# A nanobody against an acidic strand surface of a Bacteroidota phage protein

The target was a phage protein from Bacteroidota, or possibly one domain of it, with the sequence: MPQILTQKEVTDLLGSKVGRRRKAIFFGKEIESLKKGEGLLITHKEWKDTTKLKTKPSTYYYNKYNKDSKNKILSIASVVDDYLLTKMV

The starting binder was a nanobody of 125 residues: QVQLVESGGGSVQAGGSLRLSCAASGQVSSVRLFGWFRQAPGKEREGVAALRTARGSTYYADSVKGRFTVSLDNAKNTVYLQMNSLKPEDTALYYCAAMDFSIVNFLNPERYGYWGQGTQVTVSA

A model of the two together, with the target as the first chain:
Amino acid sequence: MPQILTQKEVTDLLGSKVGRRRKAIFFGKEIESLKKGEGLLITHKEWKDTTKLKTKPSTYYYNKYNKDSKNKILSIASVVDDYLLTKMV
Amino acid sequence: QVQLVESGGGSVQAGGSLRLSCAASGQVSSVRLFGWFRQAPGKEREGVAALRTARGSTYYADSVKGRFTVSLDNAKNTVYLQMNSLKPEDTALYYCAAMDFSIVNFLNPERYGYWGQGTQVTVSA
């Protein structure tokens, strides 16, 4: 059934959905498409240009995936000119 | 999103050369991997060569190393496969494929999302 919302309810719903719960993870779609054991290659240049971060990928993805998990979700390594992101689970 | 059209297939005698072309159109700037694949009658599709667009790094199946060269002309958005010293066992339908990201195992056809129609290469003894 469709609902008719008051102006306040629309504002509250939009506020609760915007920005606070979901921040796009850099390369998140690609990472989530990986199967266990697959690795994604991102060049050092792609990382710098896409993210504009000074933070290393290992620190960034630890905070996004591994910090609160019992199991390592993503492994990050530097290989030649790339970061290799390996799906662990 | 990305369309791929192969050309340049044909018949050639063993020892001969052919150059295949793959014209890419659409959102080509998003492509991170181009691949060439082939399928002979009664066999599984196999990877032949791949090229990463970021640095032009190339990868080859052992059976074609030293004989085949993959390259990219960014100005024409065209990928080439130069095939030299052709053998009868190179006879197959050759496909161009592309992917929006680089996954290790560059010659795995299952990961490529965009495919051309194929172009036939026939090598006679």

All structures and binding effects described here were predicted by computation, not measured. Residues are numbered sequentially along each chain, without an antibody numbering scheme.

The site centred on the target strand from E38 to T43, which includes the hydrophobic L40 and L41. Around it lay the helical residues E30, S33 and E46, the loop residues L34, K35 and D81, and D82 and L84 on another strand. In the starting model, the binder's CDR3 formed backbone hydrogen bonds from S102 to target L41 and from V104 to target G39, while its F101, I103, V104 and F106 supplied packing. Four binder arginines, R32, R52, R55 and R111, formed salt bridges with target E46, D82, D81 and E38, respectively. Each candidate was made from the best design so far and compared with it.

## The charged rim

The predicted effect of R55K+R111H on binding was positive. In CDR2, K55 kept the packing and salt bridge that arginine had made with target D81. In CDR3, H111 exchanged the salt bridge with target E38 for a hydrogen bond, still lay against that residue, and also reached target S33. Elsewhere, binder I103 lost its packing against target L34, and binder E110 came close to the like charge of E38. A compact ring able to pack and hydrogen bond may have suited this spot, although neither swap was tested alone. Both were carried forward.

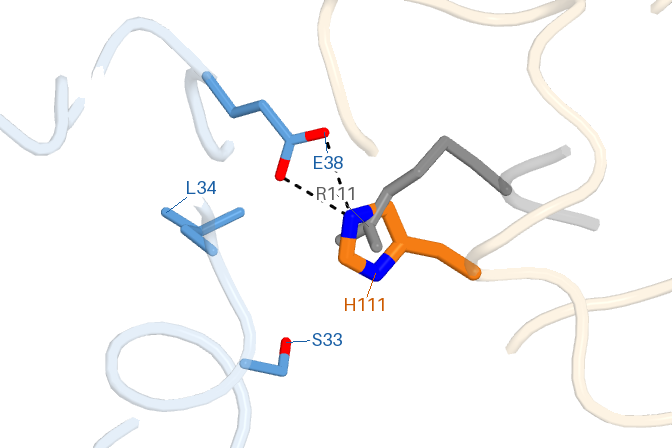
R111H is shown with target S33, L34 and E38, with the old side chain in gray, the new one in orange and target residues in blue. In every panel, a dashed line is a polar contact in that particular model; only those that persist from model to model count as bonds in the text.

The R52K+F101I variant's modelled binding fell far below that of the best design so far. Binder R52 had rested against target L41 and paired with D82, while binder F101 had covered target E30 and L40. The variant could not be placed on the target with confidence, so its contacts were unknown. Lysine lacks arginine's broad hydrogen-bonding group and isoleucine lacks phenylalanine's flat ring, and either difference could have mattered. The pair was discarded.

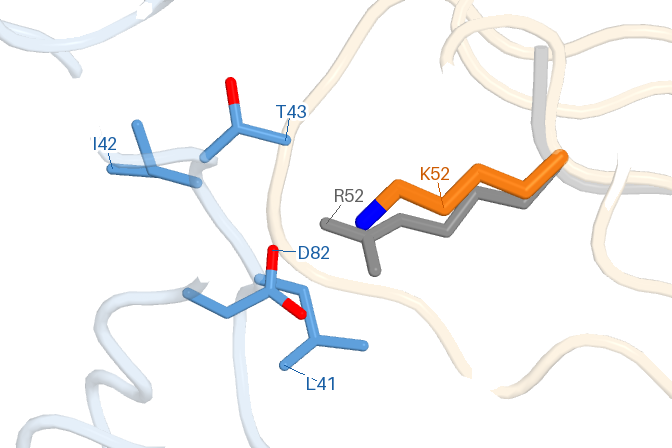
R52K is overlaid on the earlier design's pose, beside target L41, I42, T43 and D82.

After the swap E110T, predicted affinity held about level. This CDR3 glutamate had packed and formed a salt bridge with target K35, but it had also sat near the negative E38. Threonine made no persistent contact. Removing an attraction and a repulsion together may have left little net change, and E110 was retained.

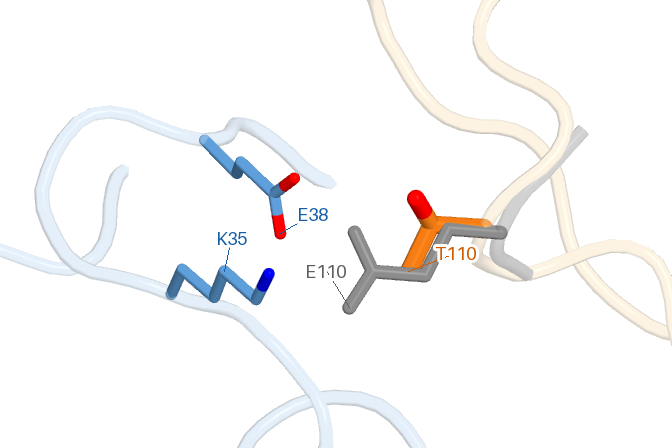
E110T is shown with target K35 and E38.

## The central strand and its neighbours

For S102A, the predicted outcome was a gain of affinity. Both serine and alanine made the same backbone hydrogen bond with target L41, so the contacts did not explain the gain. One possibility is that a methyl group was easier to bury beside the strand than a hydroxyl with no partner on the target. A102 was carried forward.

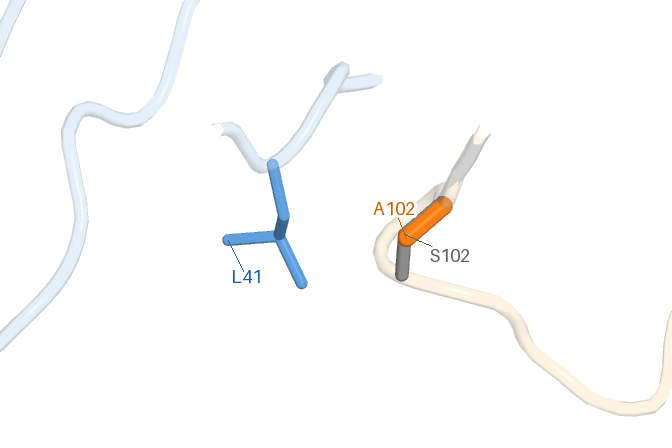
S102A is shown with target L41.

The computed effect of R52F on binding was strongly negative. Arginine had formed a salt bridge with target D82, and with phenylalanine no reliable binding mode emerged. An aromatic ring offers a carboxylate neither a positive charge nor a conventional hydrogen bond. The earlier loss with lysine was compatible with a need for arginine specifically, though that candidate had carried a second swap. R52 stayed.

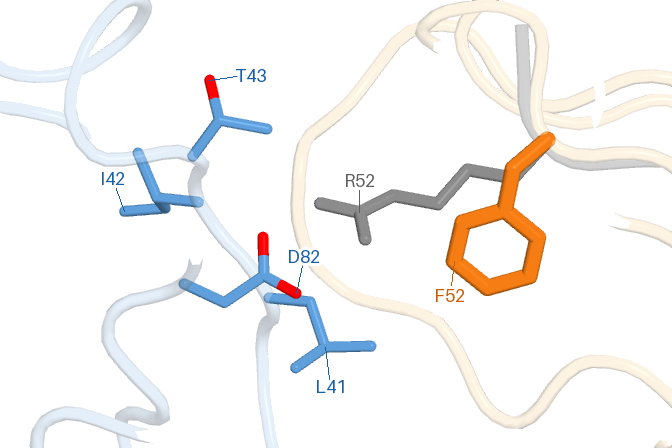
R52F is overlaid on the earlier design's pose, beside target L41, I42, T43 and D82.

The I103T+N105P variant outperformed the best design so far in predicted binding. Binder I103 had only grazed target L34, G39 and L41, and threonine still brushed the first two. N105 had made no lasting contact, whereas proline lightly met target E38. Nearby, binder N108 gained a hydrogen bond to E38, and binder E110 no longer sat near that like charge or packed against target K35. Binder V104 also lost its packing against target G39. Because proline restricts the backbone, the gain may have reflected a reshaped CDR3, but the two swaps could not be separated. Both were adopted.

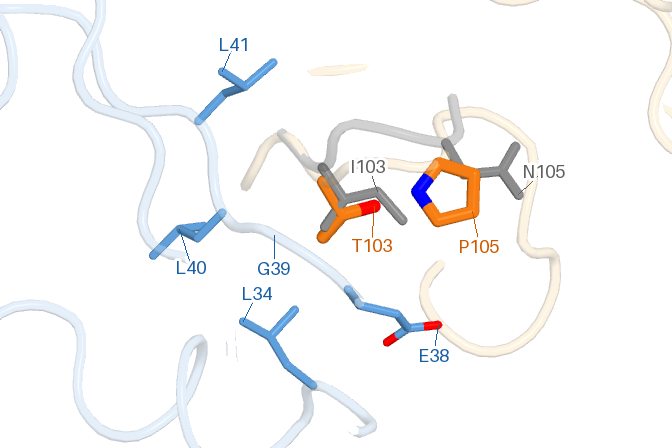
I103T+N105P is shown with target L34, E38, G39, L40 and L41.

## The flanks of the site

With S57T+E110I, expected affinity remained about the same. Binder position 57 in CDR2 had no regular contact with the target as either serine or threonine. I110 gave up the salt bridge to target K35 and formed nothing in its place, which suggested that this ion pair contributed little. Neither swap was kept.

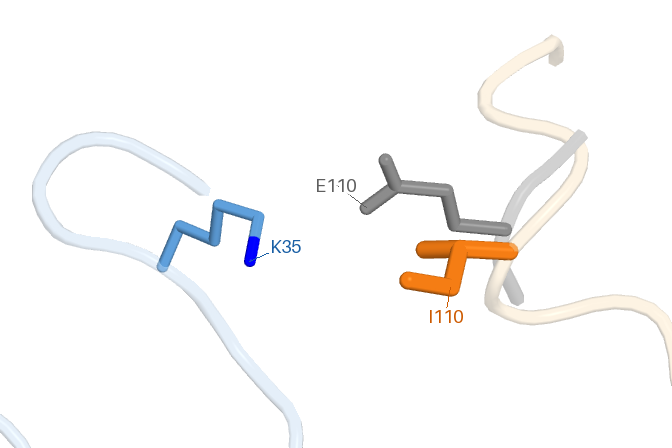
E110I is shown with target K35.

For V31I+S57T, the prediction was essentially no change in affinity. Neither binder position engaged the target before or after the swaps, so the added carbon at each probably had nothing on the target to pack against. Binder H111 picked up a contact with target L34, without evident benefit, and the candidate was set aside.

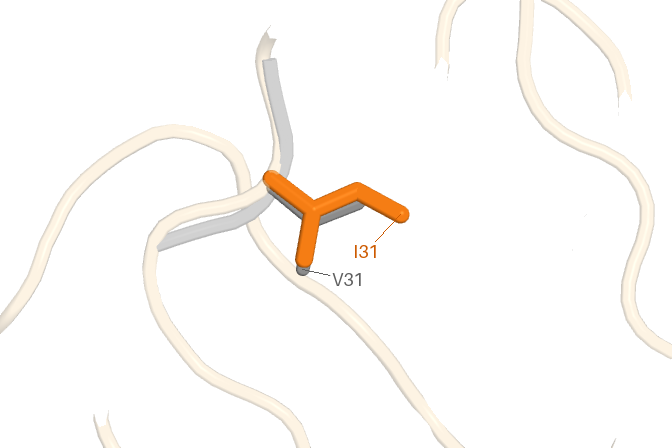
V31I is shown, with no target residue near enough to be drawn.

The effect of H111N on modelled binding was strongly negative. Asparagine preserved the hydrogen bond to target E38 but lost the packing that histidine had made against S33 and E38. Since this was a single swap, it suggested that the hydrogen bond alone was insufficient and that the surface of the ring mattered. H111 was retained.

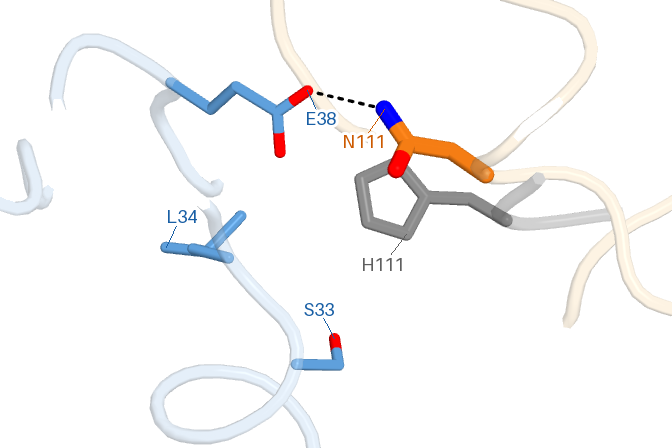
H111N is shown with target S33, L34 and E38.

The A54V variant's predicted binding paralleled that of the best design so far. In CDR2, alanine had just reached target T43, and the larger valine packed against it. Binder H111 again gained a contact with target L34. The extra packing on a partly polar residue may have buried too little surface to matter, and the swap was not adopted.

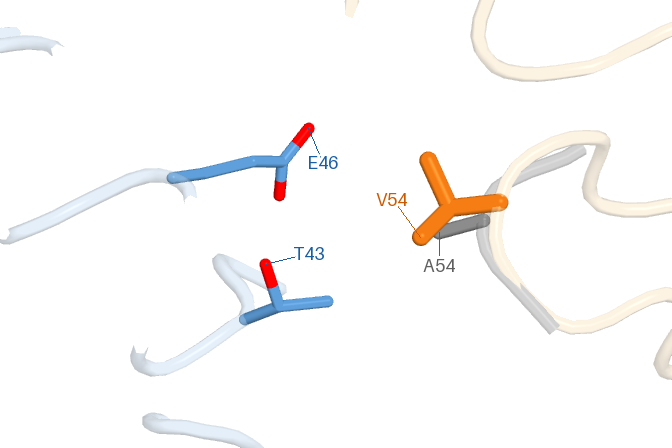
A54V is shown with target T43 and E46.

With E110I alone, computed affinity held. The salt bridge to target K35 disappeared, and isoleucine found no stable partner. This agreed with both earlier candidates altered at this position, and would fit an exposed ion pair whose attraction was largely offset by water. The design kept E110.

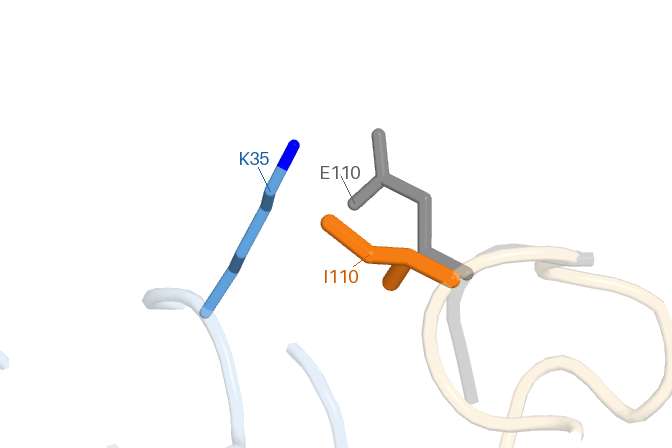
E110I is shown beside target K35.

For F34Y+S57T, the predicted outcome was about the same affinity. Binder residue 34 in CDR1 made no sustained target contact with or without the added hydroxyl, and the same was true of both side chains at binder position 57. Both swaps appeared to be tolerated outside the interface, and neither was carried forward.

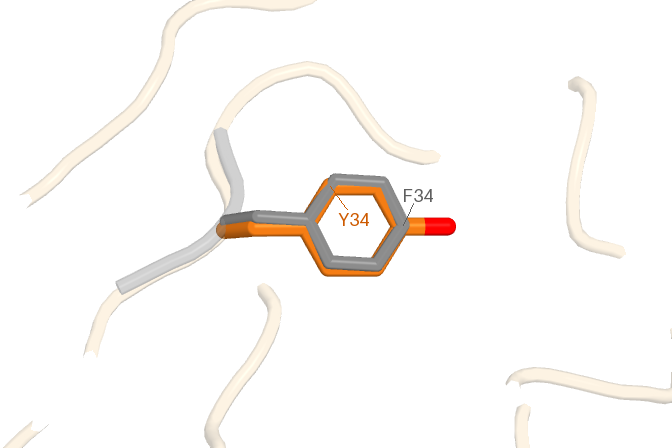
F34Y is shown, with no target residue near enough to be drawn.

## The CDR3 core and CDR1

The predicted effect of F101Y+P105D on binding was strongly negative. Binder F101 had lain against target E30 and L40, and binder P105 had skimmed target E38. The variant had no trustworthy placement on the target. Tyrosine might have pushed a hydroxyl into a close-packed spot, while aspartate might have loosened the loop and brought a negative charge near E38. Either could have caused the loss, and both were rejected.

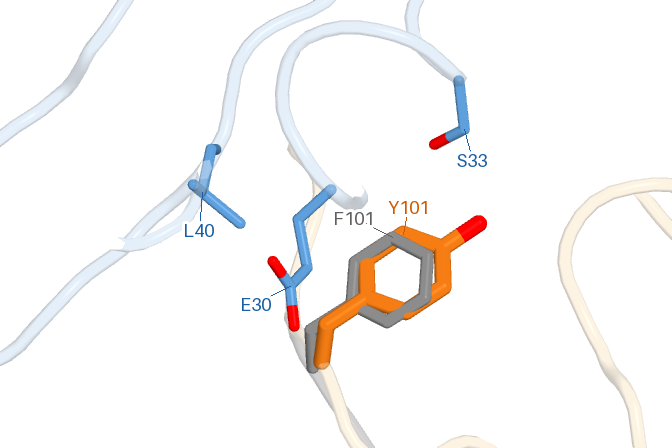
F101Y is overlaid on the earlier design's pose, beside target E30, S33 and L40.

The R32G+T103K variant underperformed the best design so far in modelled binding. Glycine removed the CDR1 salt bridge to target E46. Where T103 had lightly touched target L34 and G39, lysine packed against L34 and hydrogen bonded to S33. Neighbouring binder residues changed partners: F101 traded target L40 for F27, V104 shifted its packing from target L41 to G39, and H111 lost target S33. The new contacts apparently did not make up for the missing salt bridge, the disturbed CDR3 packing, or both. The pair was dropped.

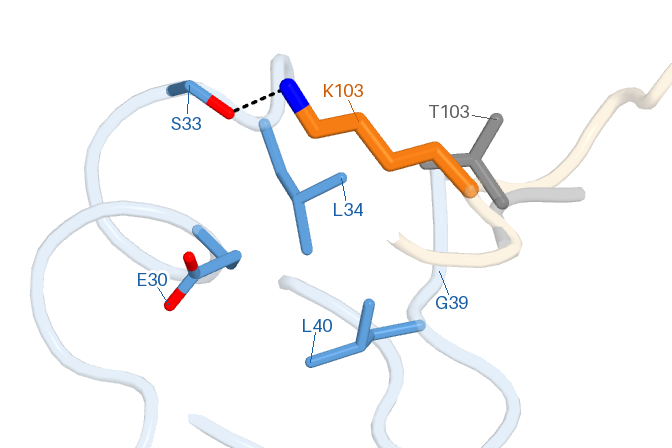
T103K is shown with target E30, S33, L34, G39 and L40.

With V31I alone, predicted affinity was little changed. Neither valine nor isoleucine made a consistent target contact from this CDR1 position, just as when the swap had been paired with S57T. V31 remained.

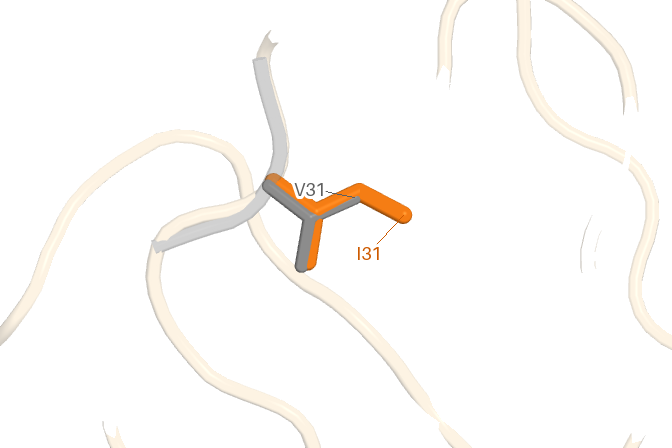
V31I is shown, with no target residue within drawing distance.

For V104G+N108Y, the predicted outcome was a large loss of affinity. Binder V104 had made a backbone hydrogen bond with target G39 and packed against L41, while binder N108 had hydrogen bonded to target E38. The modelled complex was too uncertain for new contacts to be assigned. Glycine may have weakened the strand pairing by removing packing and adding flexibility, or tyrosine may have been too bulky beside E38. Neither swap was kept.

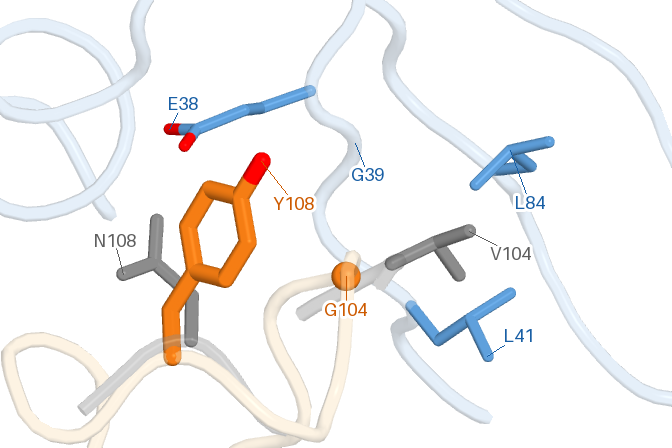
V104G+N108Y is shown with target E38, G39, L41 and L84.

## The interface as a whole

The best design overall carried R55K+S102A+I103T+N105P+R111H and had the sequence: QVQLVESGGGSVQAGGSLRLSCAASGQVSSVRLFGWFRQAPGKEREGVAALRTAKGSTYYADSVKGRFTVSLDNAKNTVYLQMNSLKPEDTALYYCAAMDFATVPFLNPEHYGYWGQGTQVTVSA

Its predicted binding was far better than that of the starting nanobody, and its interface was modelled with moderate confidence. In this model, binder K55 paired with target D82 instead of D81, joining binder R52 at that carboxylate.

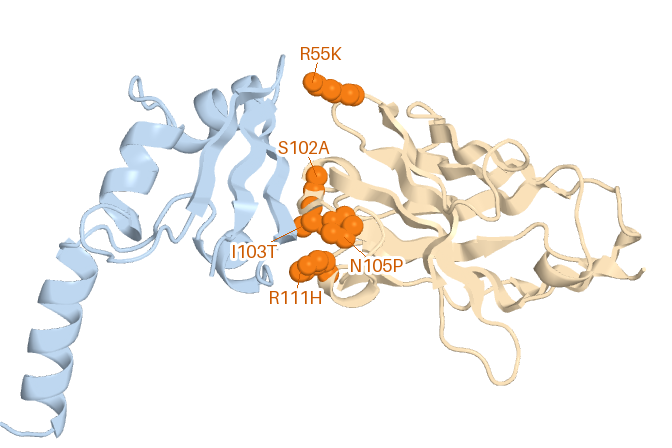
The whole final complex is shown with the target in pale blue, the binder in pale orange and the side chains that differ from the start as orange spheres.

The predictions favored a binder whose CDR3 paired with the target strand through the backbones of positions 102 and 104, with alanine preferred to serine at 102. Hydrophobic side chains surrounded this pairing, with binder F101 against target E30 and L40, and binder V104 and F106 against target L41. Near target E38, the favored arrangement was a histidine at 111 that both packed and hydrogen bonded, a hydrogen bond from N108, and the combination of T103 and P105. Positive side chains met the acidic rim, with binder R52 and K55 at target D82 and binder R32 at target E46.

The clearest things to avoid, according to the single-swap predictions, were phenylalanine in place of R52 and asparagine in place of H111. Changes to binder R32, F101, V104 and N108, and an aspartate at 105, also accompanied predicted losses, but only in paired swaps, so their individual roles remained uncertain. The swaps tried at binder positions 31, 34, 54, 57 and 110 made little predicted difference, even when they added packing or removed a salt bridge.